# Interface mutations in a nanobody designed against ribonuclease S-3

The target was ribonuclease S-3 from *Pyrus pyrifolia*.

Target sequence: YDYFQFTQQYQLAVCNSNRTLCKDPPDKLFTVHGLWPSNMVGPDPSKCPIKNIRKREKLLEHQLEIIWPNVFDRTKNNLFWDKEWMKHGSCGYPTIDNENHYFETVIKMYISKKQNVSRILSKAKIEPDGKKRALLDIENAIRNGADNKKPKLKCQKKGTTTELVEITLCSDKSGEHFIDCPHPFEPISPHYCPTNNIKY

Starting nanobody, numbered sequentially along the chain: EVQLVESGGGVVQPGGSLRLSCAASGFTVSDYLMSWVRQAPGKGPEWVSSIFSFRDATLYADSVKGRFTISRDNSKNTLYLQMNSLRPEDTALYYCAKEFFSTLDTRGYSSQGTLVTVSS

Structure prediction before any mutation:
């Protein structure tokens, strides 16, 4: 793999995007979707062989309930974390050494490294109040919290409105430095974010 | 330099209360996930409670939930643990920790701790 995608999802929008009802009330908050080892060219790695077996500890699961819930069904948090580790985290060796380290790394990114995109947006006075935003205002706010590196934004259409659903921050293979996200959604994509009128 | 200094321990009867303090220097407490960890004689470290920098979310081990309350005072850069309805099994050396993610990781502890003894 060449770089990392750190993707956070806006719970309210996630519950709007699926025909499956959320069993738990969404917060007006971005929480973790995943940390994904990714390739600049070609398909991303998936379901890699486990190099070092060290399962996540229960104390870590308590922390993950806050920052990395299964937005659809909190009773299935462990299934969600198992899937994200097995599919994505397993491919992050050597930067991600084991399962406990995968989740520790993400908790540090979200909290200690201040990559919580809800916090970044709030510092730019962009609050989750349902108002429509210009793409450039959202992008500039995230860049200010990410060493001026370009994020990847995912939108979705709901009727005649377009809403912000995910924000991705990209980092180098060491996980220590932001980079520009290389693969923005194309205008033909249902996930393309228009220049204006993005609901958040 | 990161320093954590615990205080407020002592001897108390079952059902009693104590308030532990953790004075931090070298970093801002409100920027990090902060935890209380305890170690009973002859046992390994046990996570007790955490407070997030985010939304002041608080977490508790099942063994202390409803009896203990974690808090912080940002103006004093200090973490607290209010311990109520104390039991003999709460007897331990109590530490505060900056970012506690594994019982196998001893980094982030102070070397001292504060001793809590609950005895009838």
């Amino acid at each position: 793999y060449d770089y990392f995608q750190f993707t956070q999802q806006y719970q309210l929008a996630v519950c709007n995007s699926n025909r499956t009802l959320c069993k738990d009330p969404p917060d007006k908050l971005f929480t973790v979707h995943g940390l994904w080892p990714s390739n600049m060219v070609g398909p991303d790695p998936s379901k890699c062989p486990i190099k070092n077996i060290r399962k996540r500890e229960k104390l870590l699961e308590h922390q993950l309930e806050i920052i990395w819930p299964n937005v659809f069904d909190r009773t299935k948090n462990n299934l969600f974390w198992d899937k994200e580790w097995m599919k994505h985290g397993s491919c992050g060796y050597p930067t991600i050494d084991n399962e406990n380290h995968y989740f520790e790394t993400v908790i540090k990114m979200y909290i200690s490294k201040k990559q919580n995109v809800s916090r970044i947006l709030s510092k730019a006075k962009i609050e989750p109040d349902g108002k429509k935003r210009a793409l450039l205002d959202i992008e500039n706010a995230i860049r200010n919290g990410a060493d001026n590196k370009k994020p990847k934004l995912k939108c979705q259409k709901k009727g005649t409105t377009t809403e912000l659903v995910e924000i991705t921050l990209c980092s180098d293979k060491s996980g220590e430095h932001f980079i520009d996200c290389p693969h923005p959604f194309e205008p033909i994509s249902p996930h393309y974010c228009p220049t204006n009128n993005i609901k958040y | 330099e990161v320093q954590l200094v615990e205080s407020g321990g002592g001897v108390v009867q079952p059902g009693g209360s104590l308030r532990l303090s953790c004075a931090a220097s070298g970093f801002t407490v409100s920027d990090y996930l902060m935890s209380w960890v305890r170690q009973a004689p002859g046992k390994g470290p046990e996570w007790v409670s955490s407070i997030f920098s985010f939304r002041d979310a608080t977490l508790y081990a099942d063994s202390v939930k409803g009896r203990f309350t974690i808090s912080r005072d940002n103006s004093k850069n200090t973490l607290y643990l209010q311990m109520n309805s104390l039991r003999p099994e709460d007897t331990a050396l109590y530490y505060c920790a900056k970012e506690f993610f594994s019982t196998l990781d001893t980094r982030g502890y102070s070397s001292q701790g504060t001793l809590v003894t609950v005895s009838s």

All structures and changes in binding were computed, and none was measured.

## The third binding loop and the target helices

What F101I+L104R produced in the first step was essentially unaltered predicted binding. Binder F101 had lain against target L60, Q63, E104, I107 and K108, whereas the smaller isoleucine kept I107 and K108 and reached I111. Binder R104 rested against target R54, where repulsion between like charges may have offset the closer contact. The starting design remained the parent sequence.

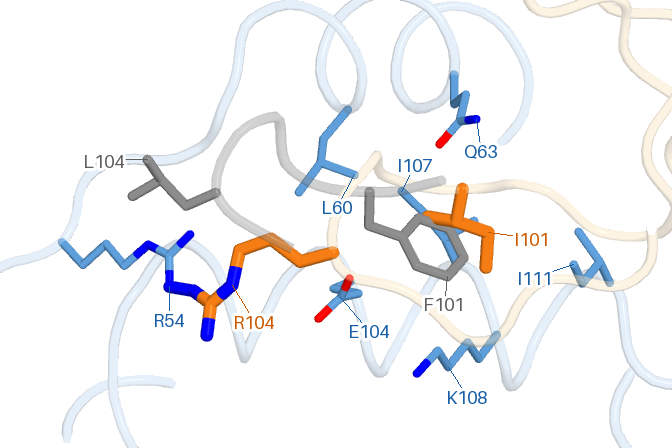
F101I+L104R near target R54, I107, K108 and I111, with old side chains in gray, new ones in orange and target residues in blue. Dashes in these pictures mark polar contacts in a single prediction; only those that persist from model to model count as bonds in the text.

For L59N+F101H+T103E, the predicted effect on binding was unfavorable. Binder N59 traded the leucine's contacts with target H62 and Q63 for a hydrogen bond to E65, and binder H101 found no stable partner. Binder E103 formed a salt bridge with target K108, and the pose shifted. The new polar interactions probably did not repay the lost hydrophobic contact, and the set was dropped.

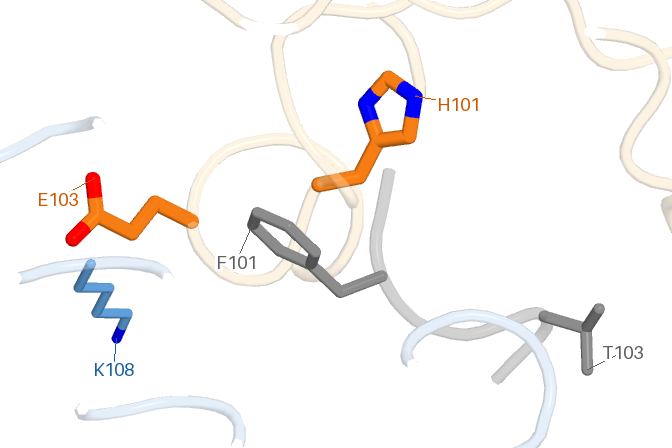
F101H+T103E near target K108, with the old binder overlaid on the new pose.

Where F100L+T103M+L104R was made, modelled affinity climbed. Binder L100 preserved the phenylalanine's contact with target L59 and its backbone hydrogen bond to Q63. Binder M103 gave up the threonine's hydrogen bonding to target E57 and also settled against target L59, a plausible nonpolar match. Binder R104 again lay near target R54, while binder D31 gained a salt bridge to target K113. No mutation could be credited alone, and all three entered the parent sequence.

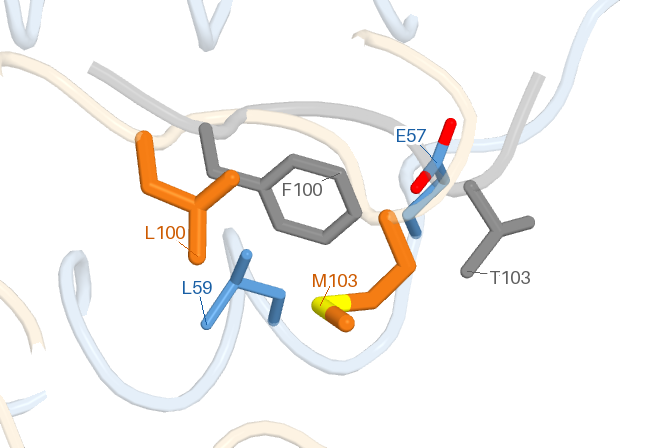
F100L+T103M beside target E57 and L59.

## Contacts across the three loops

The D31Q+S53Q+S102Y change hurt predicted binding. Neutral glutamine at binder position 31 could not maintain the aspartate's salt bridges to target K113 and R119, although binder Q53 retained a hydrogen bond to the backbone of target I111. Binder Y102 exchanged the serine's hydrogen bond to target E57 for contact with E104. Lost polar pairing was a likely cost, and the parent sequence was kept.

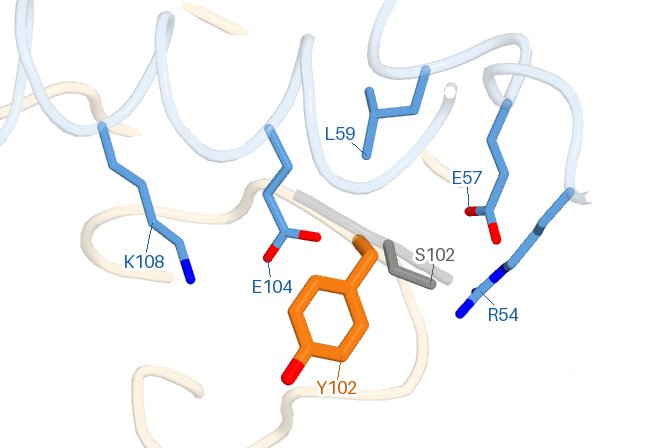
S102Y among target R54, E57, L59, E104 and K108.

The next step introduced F52T+F54W. The computed outcome was a steep decline in binding. Binder F52 had spanned target Q63, I66, I67 and I111, of which threonine reached only I111. Binder W54 left the phenylalanine's site on target I66, I67, Y110 and I111 for the polar N116 and R119. The discarded pair suggested that covering this hydrophobic patch mattered greatly, without showing which ring mattered more.

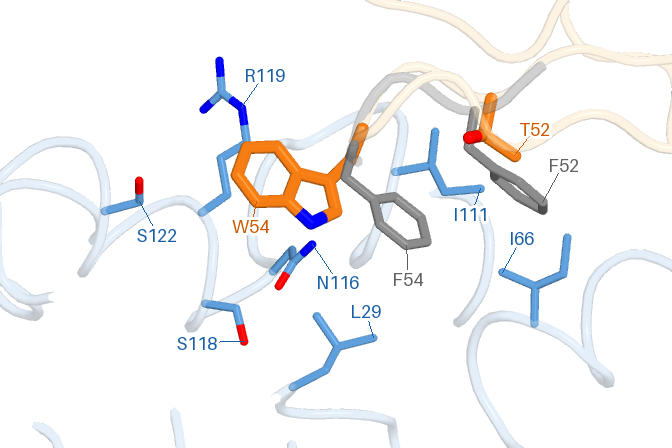
F52T+F54W near target L29, I66, I111, N116 and R119.

What L33Q+L100P+F101L produced was far weaker predicted binding. No reliable pose emerged, so new contacts could not explain the result. In the parent sequence, which was retained, binder L33 had grazed target Q63 and I111, binder L100 had made a backbone hydrogen bond to Q63, and binder F101 had covered the surface around target I107. Proline, which restricts the backbone and lacks an amide hydrogen, may have distorted the loop.

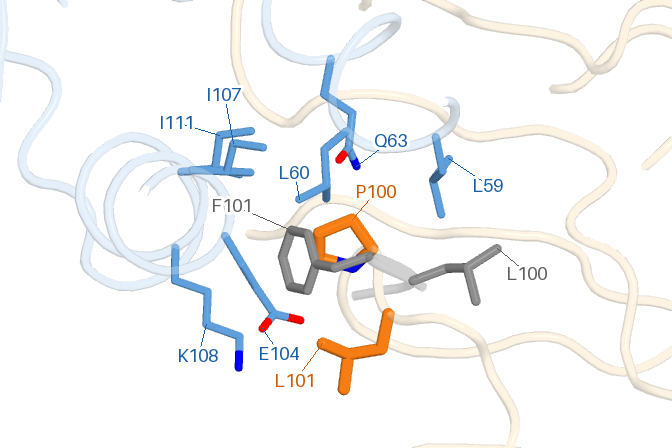
L100P+F101L with target L59, L60, Q63, I107 and I111.

For S53P+F101I, the modelled effect on binding was favorable, and both mutations joined the parent sequence. Binder P53 lost the serine's hydrogen bond to the backbone of target I111 and leaned against R119. Binder I101 released target L60, kept E104, I107, K108 and I111, and took over backbone hydrogen bonding to Q63 from binder L100. Because F101I+L104R had been neutral earlier, the gain may have depended on the proline or on the altered neighbors at binder positions 100 and 103.

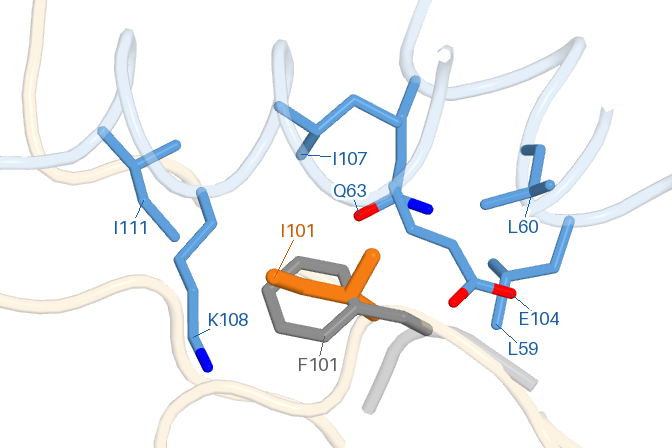
F101I among target L60, Q63, E104, I107, K108 and I111.

## The margins of the interface

Where M103L was made, predicted affinity was roughly preserved. The methionine had rested on target L59 and made a backbone hydrogen bond to E57, whereas leucine only brushed L59. A new salt bridge between binder D62 and target K58 may have compensated. The parent sequence kept methionine.

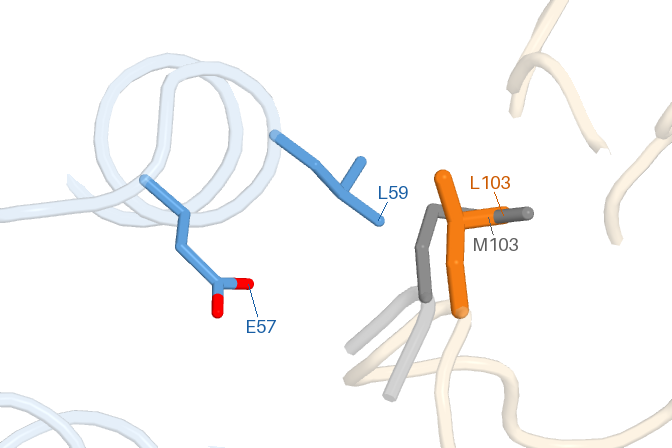
M103L beside target E57 and L59.

The S30G+T106F+G108D change was about neutral for computed binding. None of these binder positions held a lasting contact with the target before or after mutation, which probably explained why such different sizes and charges were tolerated. The mutations were not carried forward.

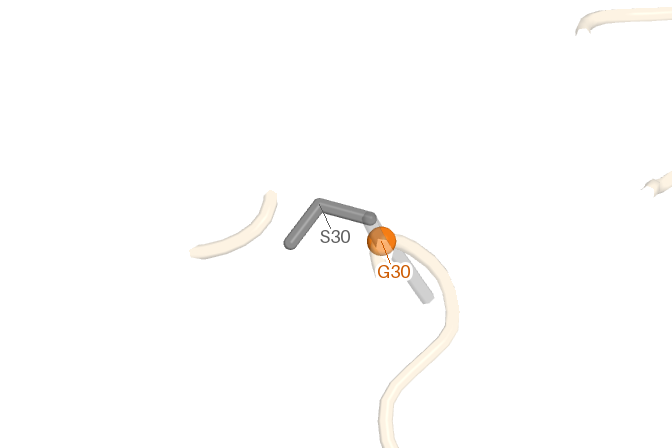
S30G, with no target residue near enough to be drawn.

## Around the target's acidic residues

The binder next received P53W+S102Y. The predicted outcome was a decline in binding. Binder W53 kept the proline's contact with target R119 and added Y110 and I111, but binder F52 lost Q63 and I111 and binder F54 lost Y110, as though the bulky indole had displaced its neighbors. Binder Y102 touched target E104 but again forfeited the hydrogen bond to E57. Either mutation could have been responsible, and neither was kept.

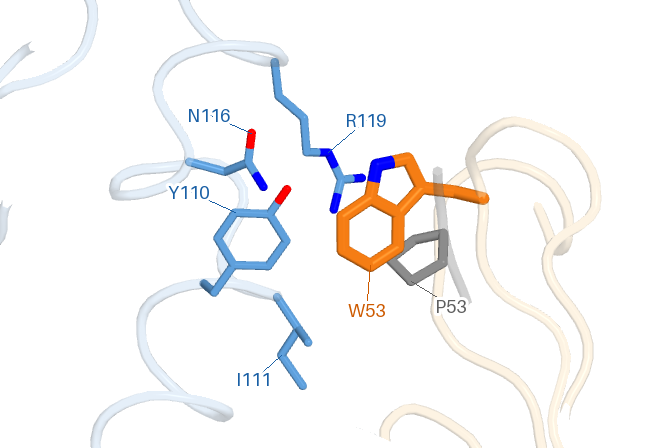
P53W near target Y110, I111, N116 and R119.

What S102R produced was slightly tighter predicted binding. The serine had hydrogen-bonded to target E57 and touched E104. Arginine formed salt bridges with both glutamates and also lay against target L60, so a long, positively charged side chain appeared to suit this acidic site. The benefit was small, perhaps because charged groups are costly to desolvate and binder M103 lost its backbone hydrogen bond to target E57. R102 became part of the parent sequence.

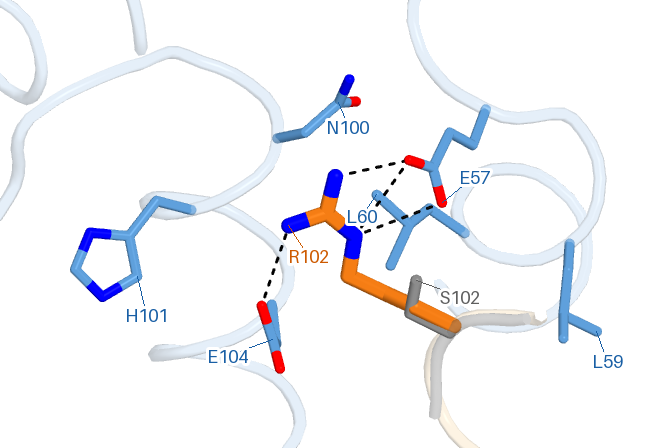
S102R among target E57, L59, L60 and E104.

For I101L+R102S, the computed effect on binding was unfavorable. Restoring serine replaced the salt bridges with a hydrogen bond to target E57. Binder L101 still met target E104, I107 and K108, but lacked the isoleucine's contact with I111 and its backbone hydrogen bond to Q63. Since arginine had brought only a slight gain, leucine's different branching may have added to the loss. The parent sequence stood.

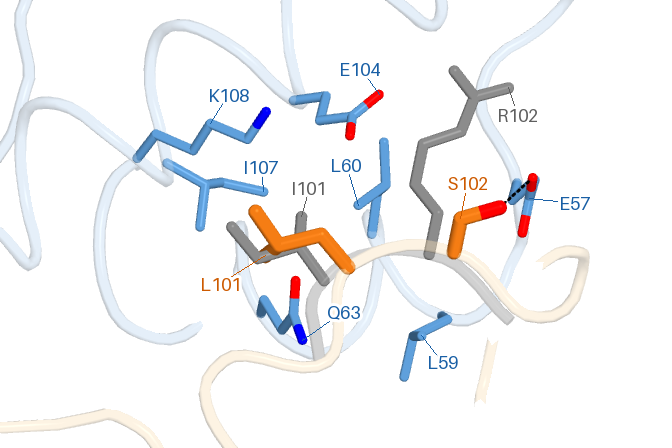
I101L+R102S near target E57, Q63, E104, I107 and K108.

Where L33Q+R102S+M103V was made, modelled affinity fell sharply. Binder Q33 swapped a nonpolar contact with target I111 for a hydrogen bond to Q63. Binder S102 lacked the arginine's salt bridges, and the short V103 scarcely reached target L59. Binder D31 also lost its salt bridge to target K113. Both variants containing L33Q had now fared very poorly, which cast suspicion on it, although it was never tested alone. The set was discarded.

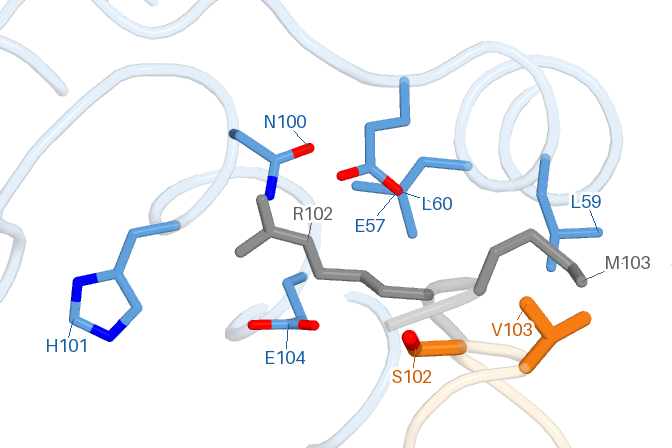
R102S+M103V near target E57, L59, L60 and E104.

## The flanks of the third loop

The D105R change was roughly neutral for predicted binding. It removed a binder aspartate from the vicinity of the similarly charged target E104, but the arginine found no consistent partner. The apparent repulsion had probably cost little, and the parent sequence was unchanged.

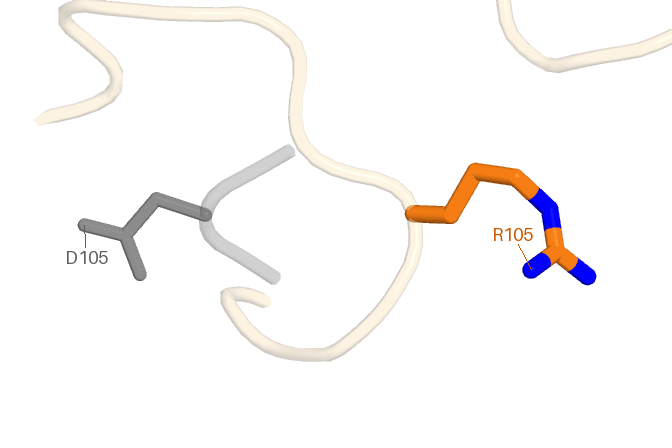
D105R, with the old binder overlaid on the new pose and no target residue close enough to show.

The mutation L100K was then made. The computed outcome was little change in binding. Leucine had lain against target L59, whereas lysine only skimmed Q63. Salt bridges appeared from binder D31 to target R119 and from binder D62 to target K58, possibly balancing the lost nonpolar contact. The parent sequence kept leucine.

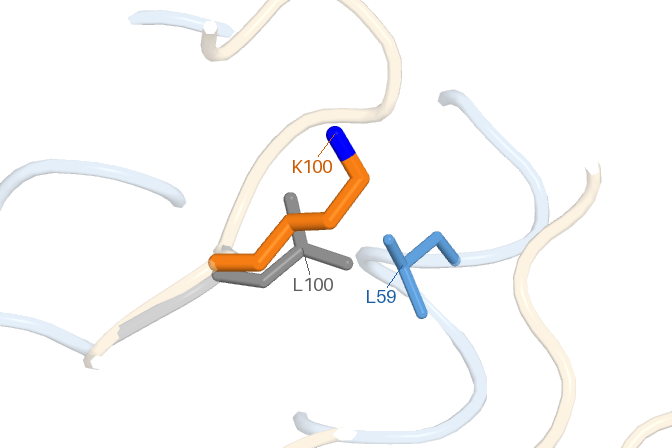
L100K beside target L59.

## The interface as a whole

The best design carried S53P+F100L+F101I+S102R+T103M+L104R. Its predicted binding ranked far above that of the starting nanobody, and its interface was modelled with confidence.

Final sequence: EVQLVESGGGVVQPGGSLRLSCAASGFTVSDYLMSWVRQAPGKGPEWVSSIFPFRDATLYADSVKGRFTISRDNSKNTLYLQMNSLRPEDTALYYCAKELIRMRDTRGYSSQGTLVTVSS

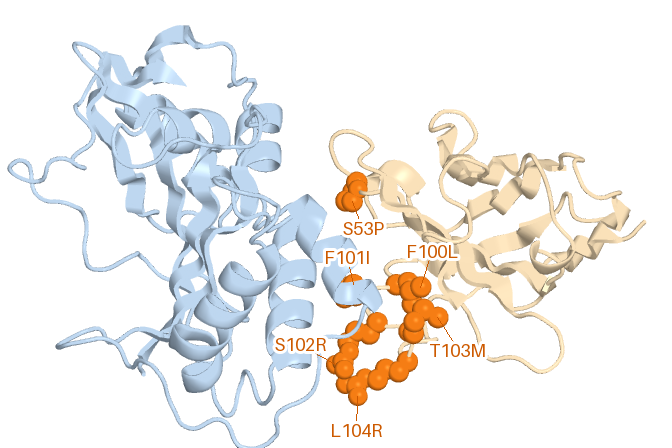
The whole final complex, with the target in pale blue, the binder in pale orange and side chains that differ from the start as orange spheres.

The predictions favored hydrophobic coverage of the target's helices. Binder F52 and F54 supplied aromatic rings for the patch formed by target I66, I67, Y110 and I111, while binder W47 and L59 covered the neighboring surface around target H62. Isoleucine at binder position 101 fitted against target I107 and I111, and did best in the company of a compact proline at 53. Nonpolar residues at binder positions 33 and 103 completed this surface, with methionine and leucine about equal at 103.

Around that core, the predictions favored complementary charge: aspartate at binder position 31 for target K113 and, modestly, arginine at 102 for target E57 and E104. Binder positions 30, 105, 106 and 108 tolerated the substitutions tried, and 100 accepted lysine. The changes to avoid, all judged from combined mutations, were replacing the phenylalanine pair, placing polar residues at binder positions 33, 59 or 101, removing the charge at 31, adding bulk at 53, and introducing proline at 100 or tyrosine at 102.